# A Nanobody at the Helix and Strand of a Hydrogenase System Regulator

An asparagine projects from a helix of the iron-only hydrogenase system regulator of an unclassified Anaerotignum, its amide able both to give and to accept hydrogen bonds. That helix, a neighbouring strand and an acidic loop formed the site for a nanobody. All structures and effects described here were computed, and none was confirmed by experiment.

Target sequence: MSQAAIISVILKNPQESQSAFNAIVSEYHSTIQGRMGIPYKKGTIALISLIIVAQIDTINEFVGKVRNIENVVVNANIAEDNIN

Starting nanobody: EVQLLESGGGLVQPGGSLRLSCAASGRASLILLMGWFRQAPGKGREFVATINMDSGSTYYGDSVKGRFTISRDNSKNTAYLQMNSLRAEDTAVYYCAATFVNLRRVSNPELYPYWGQGTQVTVSS

Predicted complex (target, then binder):
């Protein structure tokens, strides 16, 4: 059963981590329903939001891979069908 | 990846206590929620307890509230389940489960991708 996830990503050093992050996003591109990103503090940090729809195993694989990148912070929330 | 290993199960008399442990290895530091489900013969998996490894927030199934306590030791990537005042209906295989993602419905086993092999708890006189 597919789940929707709202994922926040902070690249604390985009110059070094952007390429690895982009490679993972490309690997999971079919699951990504939306992506937004902005530079922060004159581009020394990147703030990224993703909407992913996939099986829970796939969402955890993506989160694990991104979190394994040095100087990256990831938070993922499952958008369950009931708010409360 | 993540591996979960339960221990501490066994045979105990009604009213007794047991302490289960679940040690996580591999990418264990990435675990956000870690908890326990149980399955009695001929029944589905029942939610027992979950702990948020970051905040320490705890969640319990109705049938165990007040009798069971879940805790964590982040230095060992381990969750513990202290089971007191055990009853015959607590007899089950207890499974450790984990996820990297935040959940509102922590009691839904389908949202946990990582599972241990299970440990038997038998409460019998």
């Amino acid at each position: 059963m597919s789940q929707a996830a709202i994922i926040s990503v902070i690249l604390k050093n985009p110059q070094e981590s952007q390429s690895a992050f982009n490679a993972i996003v490309s690997e999971y591109h079919s699951t990504i329903q939306g992506r937004m990103g902005i530079p922060y503090k004159k581009g020394t940090i990147a703030l990224i939001s993703l909407i992913i729809v996939a099986q829970i195993d796939t969402i955890n694989e993506f989160v694990g891979k991104v979190r394994n990148i040095e100087n990256v912070v990831v938070n993922a929330n499952i958008a369950e069908d009931n708010i409360n | 990846e993540v591996q979960l290993l339960e221990s501490g199960g066994g045979l105990v008399q009604p009213g007794g206590s047991l302490r289960l442990s679940c040690a996580a290895s591999g990418r264990a530091s990435l675990i956000l929620l870690m908890g326990w489900f149980r399955q009695a013969p001929g029944k589905g998996r029942e939610f027992v307890a979950t702990i948020n490894m970051d905040s320490g927030s705890t969640y319990y199934g109705d049938s165990v509230k007040g009798r069971f306590t879940i805790s964590r030791d982040n230095s060992k990537n381990t969750a513990y389940l202290q089971m007191n005042s055990l009853r015959a209906e607590d007899t089950a295989v207890y499974y450790c489960a984990a996820t990297f993602v935040n959940l509102r419905r922590v009691s839904n086993p389908e949202l946990y991708p990582y599972w241990g092999q299970g440990t038997q708890v038998t409460v019998s006189s």

Numbering runs sequentially along each chain, without an antibody scheme. Initially, the binder's CDR3 met that asparagine, Asn60, paired with the target strand at Ala76 to Ile78, and reached the loop at Glu80 and Asp81. CDR1 touched the target's Arg67. Each step was built on the best design so far, called the working design.

## 1. F100I

For binding to the target, F100I in CDR3 was predicted to be detrimental. The binder's Phe100 had rested on the target's Asn60 and Gly64, its backbone hydrogen-bonded to Asn60. The variant could not be placed reliably and was dropped. Glycine leaves a helix surface open, and a flat ring may cover it better than branched isoleucine.

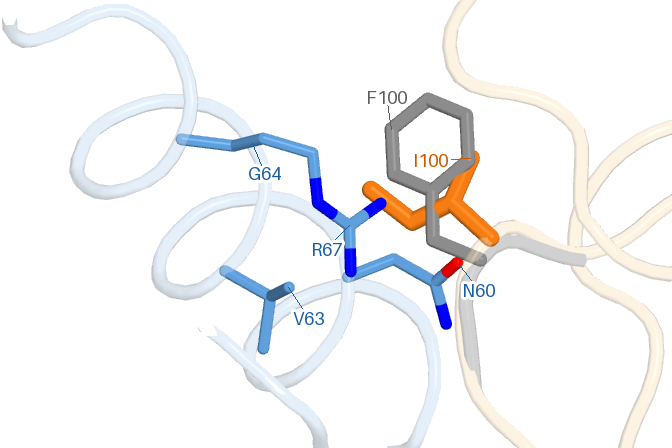
F100I near the target's Asn60, Gly64 and Arg67, with the old side chain gray, the new one orange and target residues blue. Dashes in these pictures mark polar contacts in a single prediction; only those that persist from model to model count as bonds in the text.

## 2. N102D

Benchmarked against the working design, the N102D variant ranked far lower for predicted binding. The binder's Asn102, in CDR3, had paired backbone to backbone with the target's Ala76 and Ile78 and hydrogen-bonded to Asn77. Aspartate gave no dependable binding arrangement, perhaps because it keeps the shape but trades a hydrogen-bond donor for a charge. Asn102 stayed.

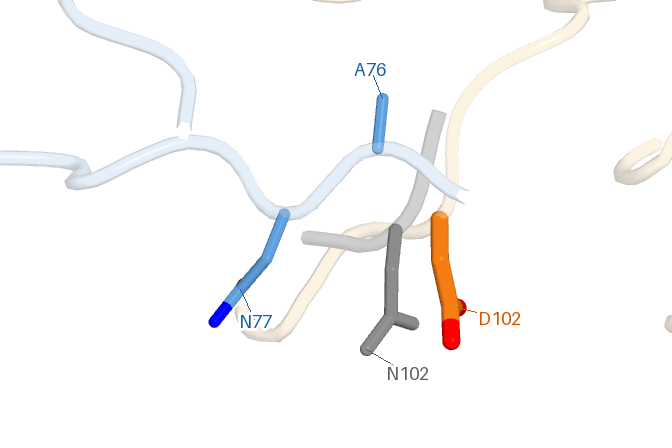
N102D beside the target's Ala76 and Asn77.

## 3. R104K

Introduced into CDR3, R104K was an essentially neutral change for modelled binding. Both residues hydrogen-bonded to the target's Glu80 through their backbone, which a swap of positive side chains leaves intact. Arginine was retained.

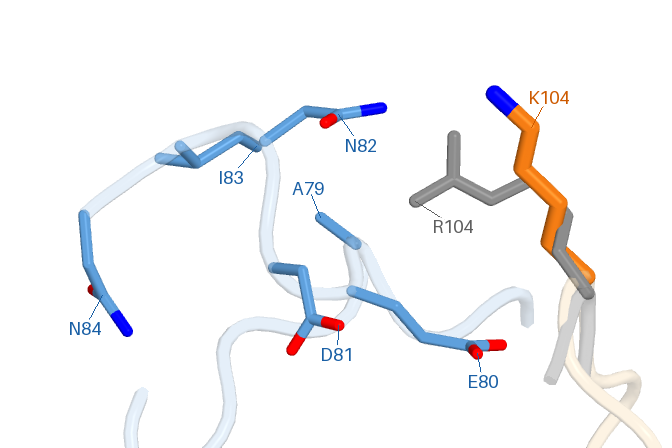
R104K by the target's Glu80 and Asp81.

## 4. F100Y and R104P

Together, F100Y and R104P pushed predicted binding upward. Tyr100 kept the ring's contacts and added a backbone hydrogen bond to the target's Arg67. Pro104 gave up the bond to Glu80 but nestled against the target's Ile78, Glu80 and Asp81. The binder's Val101 reached the target's Val63, while its Arg105 and Leu111 lost touch with Glu80.

Proline restricts the backbone and may have stiffened CDR3 in a suitable shape, though neither replacement can be credited alone. Both entered the working design.

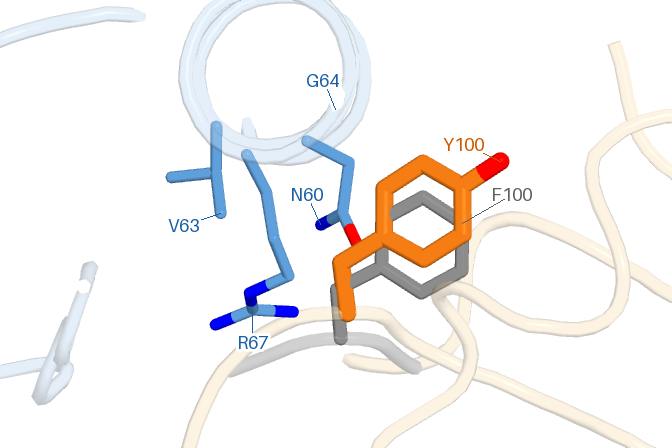
F100Y against the target's Asn60, Val63, Gly64 and Arg67.

## 5. L30S

Bearing L30S in CDR1, the binder was expected to hold the target more strongly. Serine preserved leucine's backbone hydrogen bond and packing with the target's Arg67, but no longer touched Gly64. The binder's Arg27 now settled on the target's Gly64 and Lys65, suggesting that a small, neutral residue let CDR1 sit closer. The replacement was kept, although the binder's Glu1 drew near the like-charged Glu61 of the target.

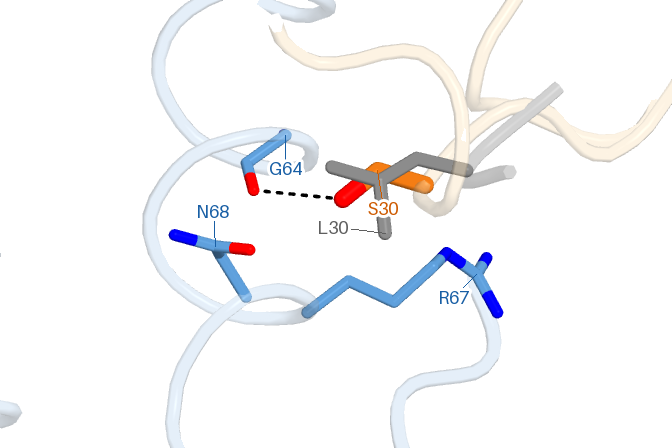
L30S near the target's Gly64, Arg67 and Asn68.

## 6. S55G and N102D

For predicted binding, S55G with N102D was strongly detrimental. The binder's Ser55, in CDR2, had no lasting contact with the target, whereas Asn102 lay along its strand. No reliable complex emerged, and the pair was dropped. The result in step 2 makes aspartate the likelier cause.

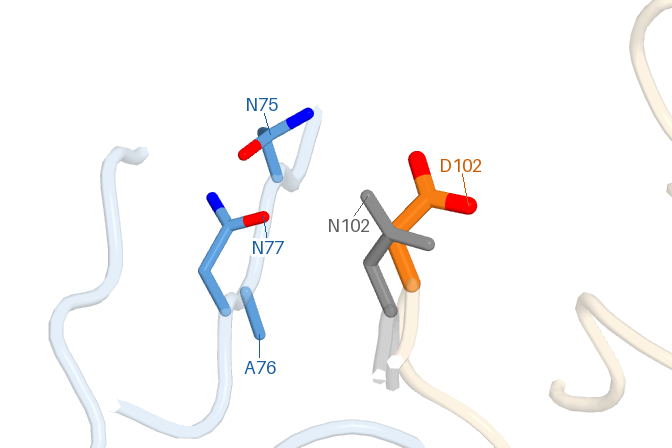
N102D, overlaid on the earlier design's pose, beside the target's Asn75, Ala76 and Asn77.

## 7. N102L and E110F

Against the working design, the variant with N102L and E110F in CDR3 ranked lower for modelled binding. Leu102 maintained the backbone pairing but lost both packing and hydrogen bonding with the target's Asn77, having no polar group to offer. Position 110 only grazed the target before and after. The missing amide is a plausible, though not isolated, cause. Neither replacement was kept.

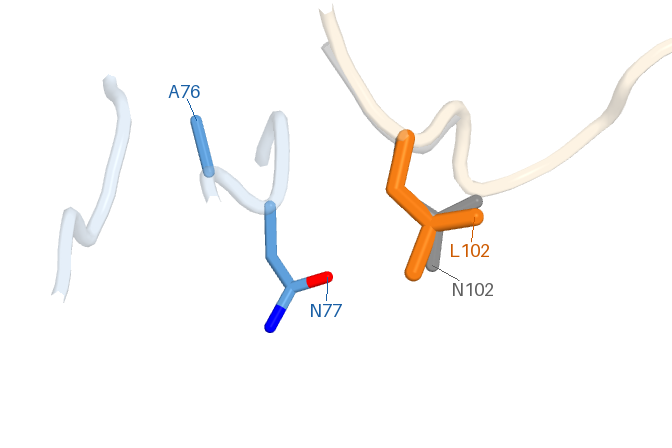
N102L beside the target's Ala76 and Asn77.

## 8. L111W and Y114M

Introduced into CDR3, L111W and Y114M were a large setback for predicted binding. Leu111 had merely brushed the target, whereas tryptophan spread across its Gln3, Ile56, Ile78, Glu80 and Asp81. Met114 largely gave up the tyrosine's hold on the target's Asn60. That loss, or crowding of the acidic loop by the indole, may have outweighed the wider contact. Both were discarded.

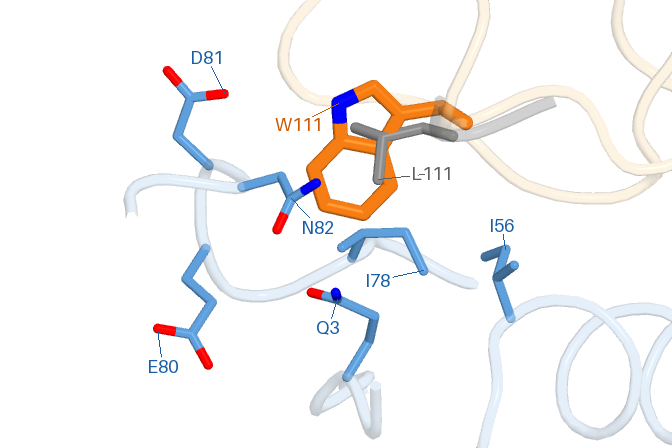
L111W among the target's Gln3, Ile56, Ile78, Glu80 and Asp81.

## 9. N102F and P104N

Combined, N102F and P104N pushed computed binding sharply downward. They removed the binder's amide facing the target's Asn77 and its proline lying against Ile78 and the acidic loop. The variant's position was too uncertain to assign new contacts, and the working design stood.

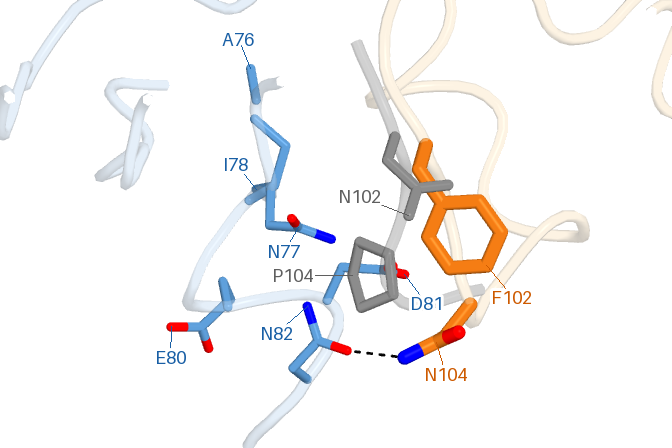
N102F and P104N along the target's Ala76 to Ile78 and Glu80 to Asn82.

## 10. N102F

Bearing N102F alone, the binder was predicted to bind less strongly. Phe102 retained the backbone pairing and leaned on the target's Asn77, but could not hydrogen-bond to it, so Asn102 stayed. The decline was milder than in step 9, implying that P104N had added to the cost there.

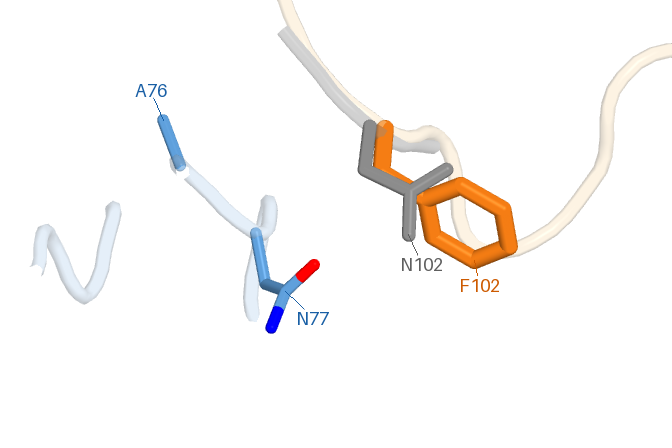
N102F beside the target's Ala76 and Asn77.

## 11. S30D

For modelled binding, S30D was detrimental. Aspartate kept serine's contacts with the target's Arg67 but formed no salt bridge, and the binder's Arg27 lost its packing on the target's Gly64 and Lys65. The added charge may have unsettled CDR1. Serine remained.

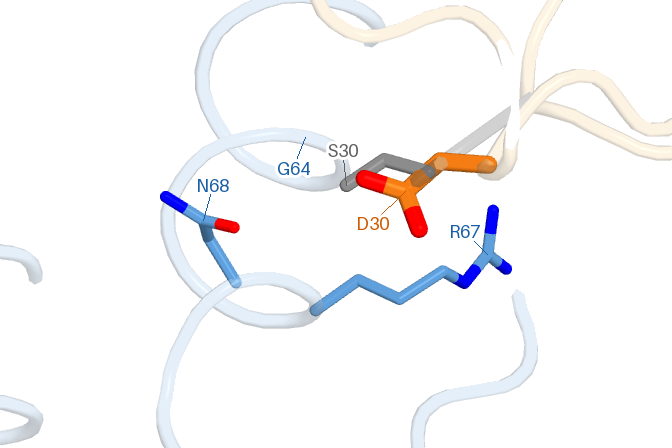
S30D near the target's Gly64, Arg67 and Asn68.

## 12. P104M and Y114F

Benchmarked against the working design, the P104M and Y114F variant ranked lower for predicted binding. Met104 touched the target's Ala79 and Glu80, relinquishing proline's contacts with Ile78 and Asp81, although the binder's Leu103 moved onto Ile78. Phe114 scarcely reached the target's Asn60, and the binder's Val101 also slipped from it. Either a looser loop or the missing hydroxyl could be responsible, and both replacements were set aside.

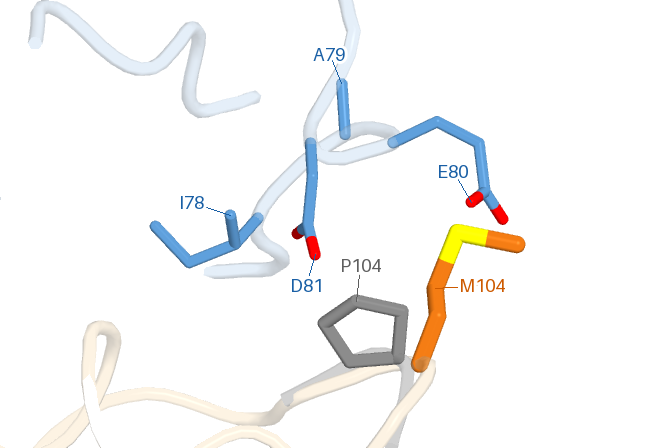
P104M beside the target's Ile78, Ala79, Glu80 and Asp81.

## 13. L103I and R105S

Introduced into CDR3, L103I and R105S were an improvement for expected binding. Ile103 packed against the target's Ile78, which leucine had by now only skimmed. Position 105 remained marginal to the target's Asp81, so the arginine had little to lose. The binder's Ser30 and Tyr100 shed packing on the target's Arg67 and Val63, respectively.

Isoleucine favors an extended backbone and may fit well beside the strand, but its share of the gain was not separated. Both replacements joined the working design.

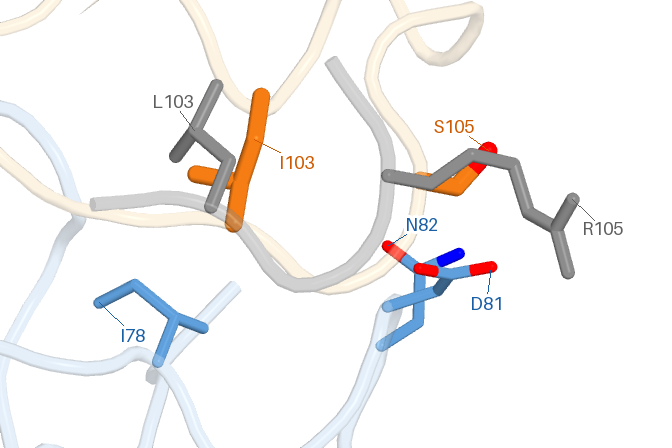
L103I and R105S near the target's Ile78, Asp81 and Asn82.

## 14. R27F and V101I

Together, R27F in CDR1 and V101I in CDR3 drove predicted binding far downward. Arg27 had hydrogen-bonded to the backbone of the target's Gly64, whereas phenylalanine made no stable contact, and the binder's Ala28 and Ser29 met the helix instead. Ile101 added the target's Ile56 to valine's contacts with Asn60, Val63, Ala76 and Ile78.

Meanwhile, the binder's Asn102 lost its backbone bond to Ile78 and its packing on Asn77, and Tyr100 lost its bond to Arg67. The larger residue at 101 may have wedged CDR3 outward, though the loss of arginine could matter as much. Neither was adopted.

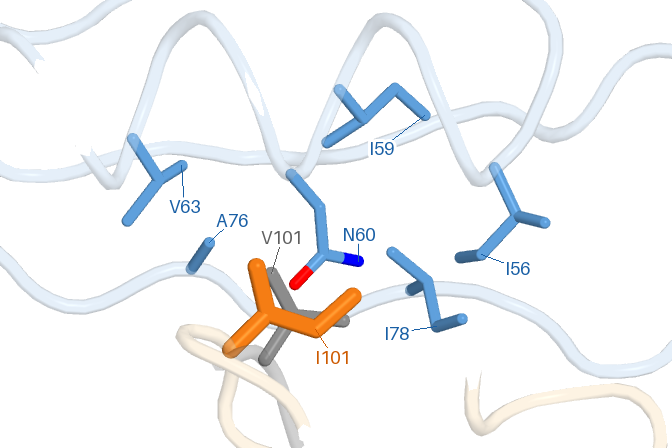
V101I among the target's Ile56, Asn60, Val63, Ala76 and Ile78.

## 15. S30I and Y100K

Bearing S30I and Y100K, the binder was modelled as binding less strongly. Ile30 touched the target's Arg67 without serine's backbone hydrogen bond. Lys100 kept the backbone bond to the target's Asn60 but lost the ring's packing and the bond to Arg67. The binder's Arg27 also ceased to pack on Gly64. A poorly covered helix probably contributed, and the pair was dropped.

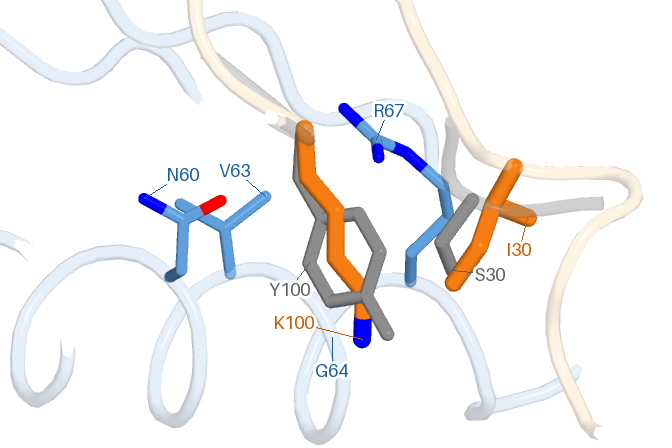
S30I and Y100K by the target's Asn60, Gly64 and Arg67.

## 16. N102H and Y114E

For predicted binding, N102H with Y114E was severely detrimental. The binder lost the amide facing the target's Asn77 and the ring resting on Asn60. No trustworthy arrangement was found, so the contacts cannot apportion the effect. Both original residues stayed.

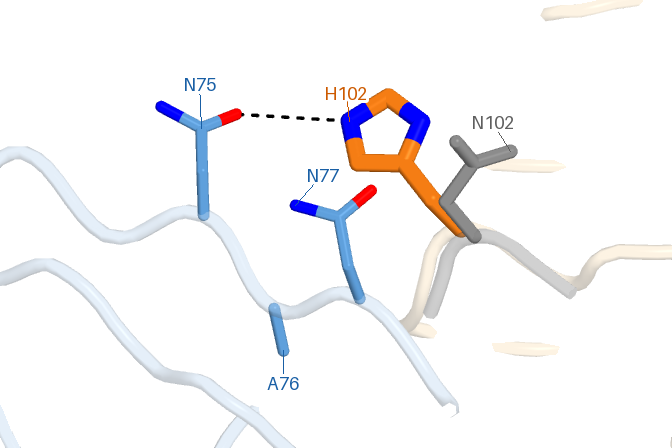
N102H beside the target's Asn75, Ala76 and Asn77.

## 17. P113T

Against the working design, the P113T variant ranked far lower for computed binding. Threonine kept proline's packing on the target's Asp57 and Asn60 and even hydrogen-bonded to them. However, the binder's Tyr114 left Asn60, Leu111 left Gln3, and Tyr100 lost its bond to Arg67, with some packing regained at positions 30 and 100. Proline probably held this end of CDR3 in shape, and it was retained.

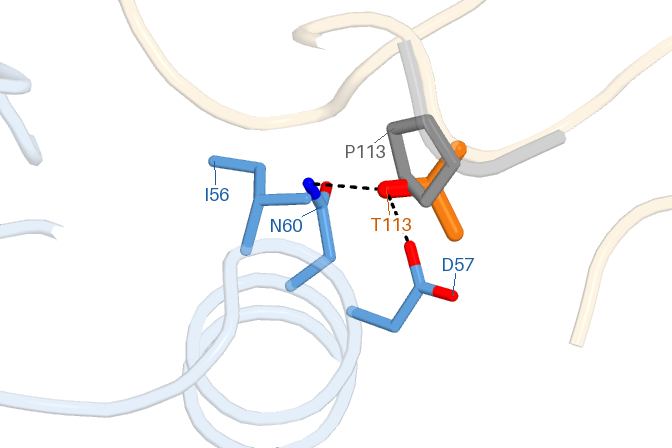
P113T against the target's Ile56, Asp57 and Asn60.

## 18. I103F and L111H

Introduced together, I103F and L111H were a major setback for predicted binding. Ile103 had rested on the target's Ile78, and Leu111 on its Gln3. The rings may have fitted poorly there, but the variant could not be positioned well enough to tell. Neither was kept.

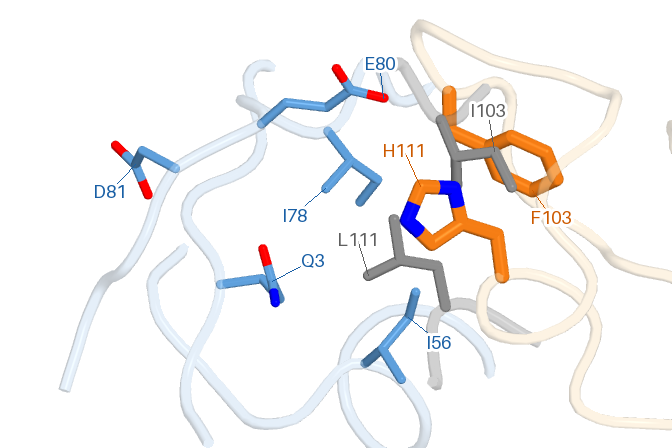
I103F and L111H near the target's Gln3, Ile56, Ile78, Glu80 and Asp81.

## The resulting design

The best design came from step 13 and carried L30S, F100Y, L103I, R104P and R105S. It ranked far above the start for predicted binding, with a confidently modelled interface.

Final nanobody: EVQLLESGGGLVQPGGSLRLSCAASGRASSILLMGWFRQAPGKGREFVATINMDSGSTYYGDSVKGRFTISRDNSKNTAYLQMNSLRAEDTAVYYCAATYVNIPSVSNPELYPYWGQGTQVTVSS

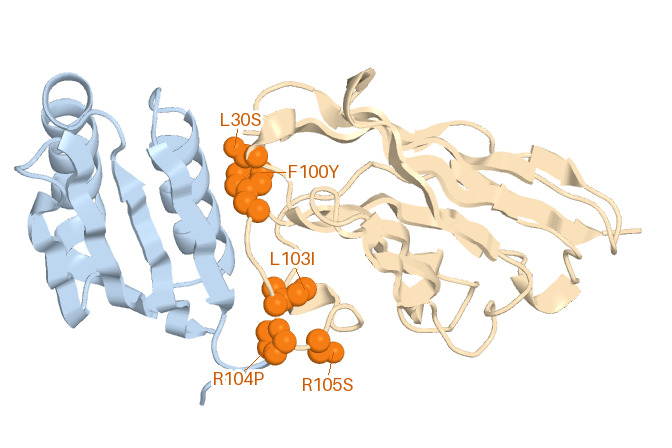
The final complex, with the target pale blue, the binder pale orange and side chains differing from the start as orange spheres.

## What the target asks of a binder

Along the target's strand, the predictions favor backbone pairing with Ala76 and Ile78, with the binder's Asn102 offering a neutral amide to Asn77. Every variant that replaced it fared worse. They also favor compact nonpolar neighbours, namely Val101, Ile103 and Pro104, all against the target's Ile78, although their evidence came from paired replacements. Positive charge at binder positions 104 and 105 appeared dispensable despite the acidic loop.

On the target's helix, they favor an aromatic ring at binder position 100 over Asn60 and Gly64, with Thr99, Pro113 and Tyr114 gathered around Asn60. In CDR1, small, neutral Ser30 suited the target's Arg67 and appeared to let the binder's Arg27 reach Gly64.

The predictions discourage aspartate at binder positions 30 and 102, isoleucine at 100 and loss of the proline at 113. Less certainly, they discourage extra bulk at 101 and rings at 103 or 111. Added contacts did not help when they came at the expense of those already holding CDR3 in place.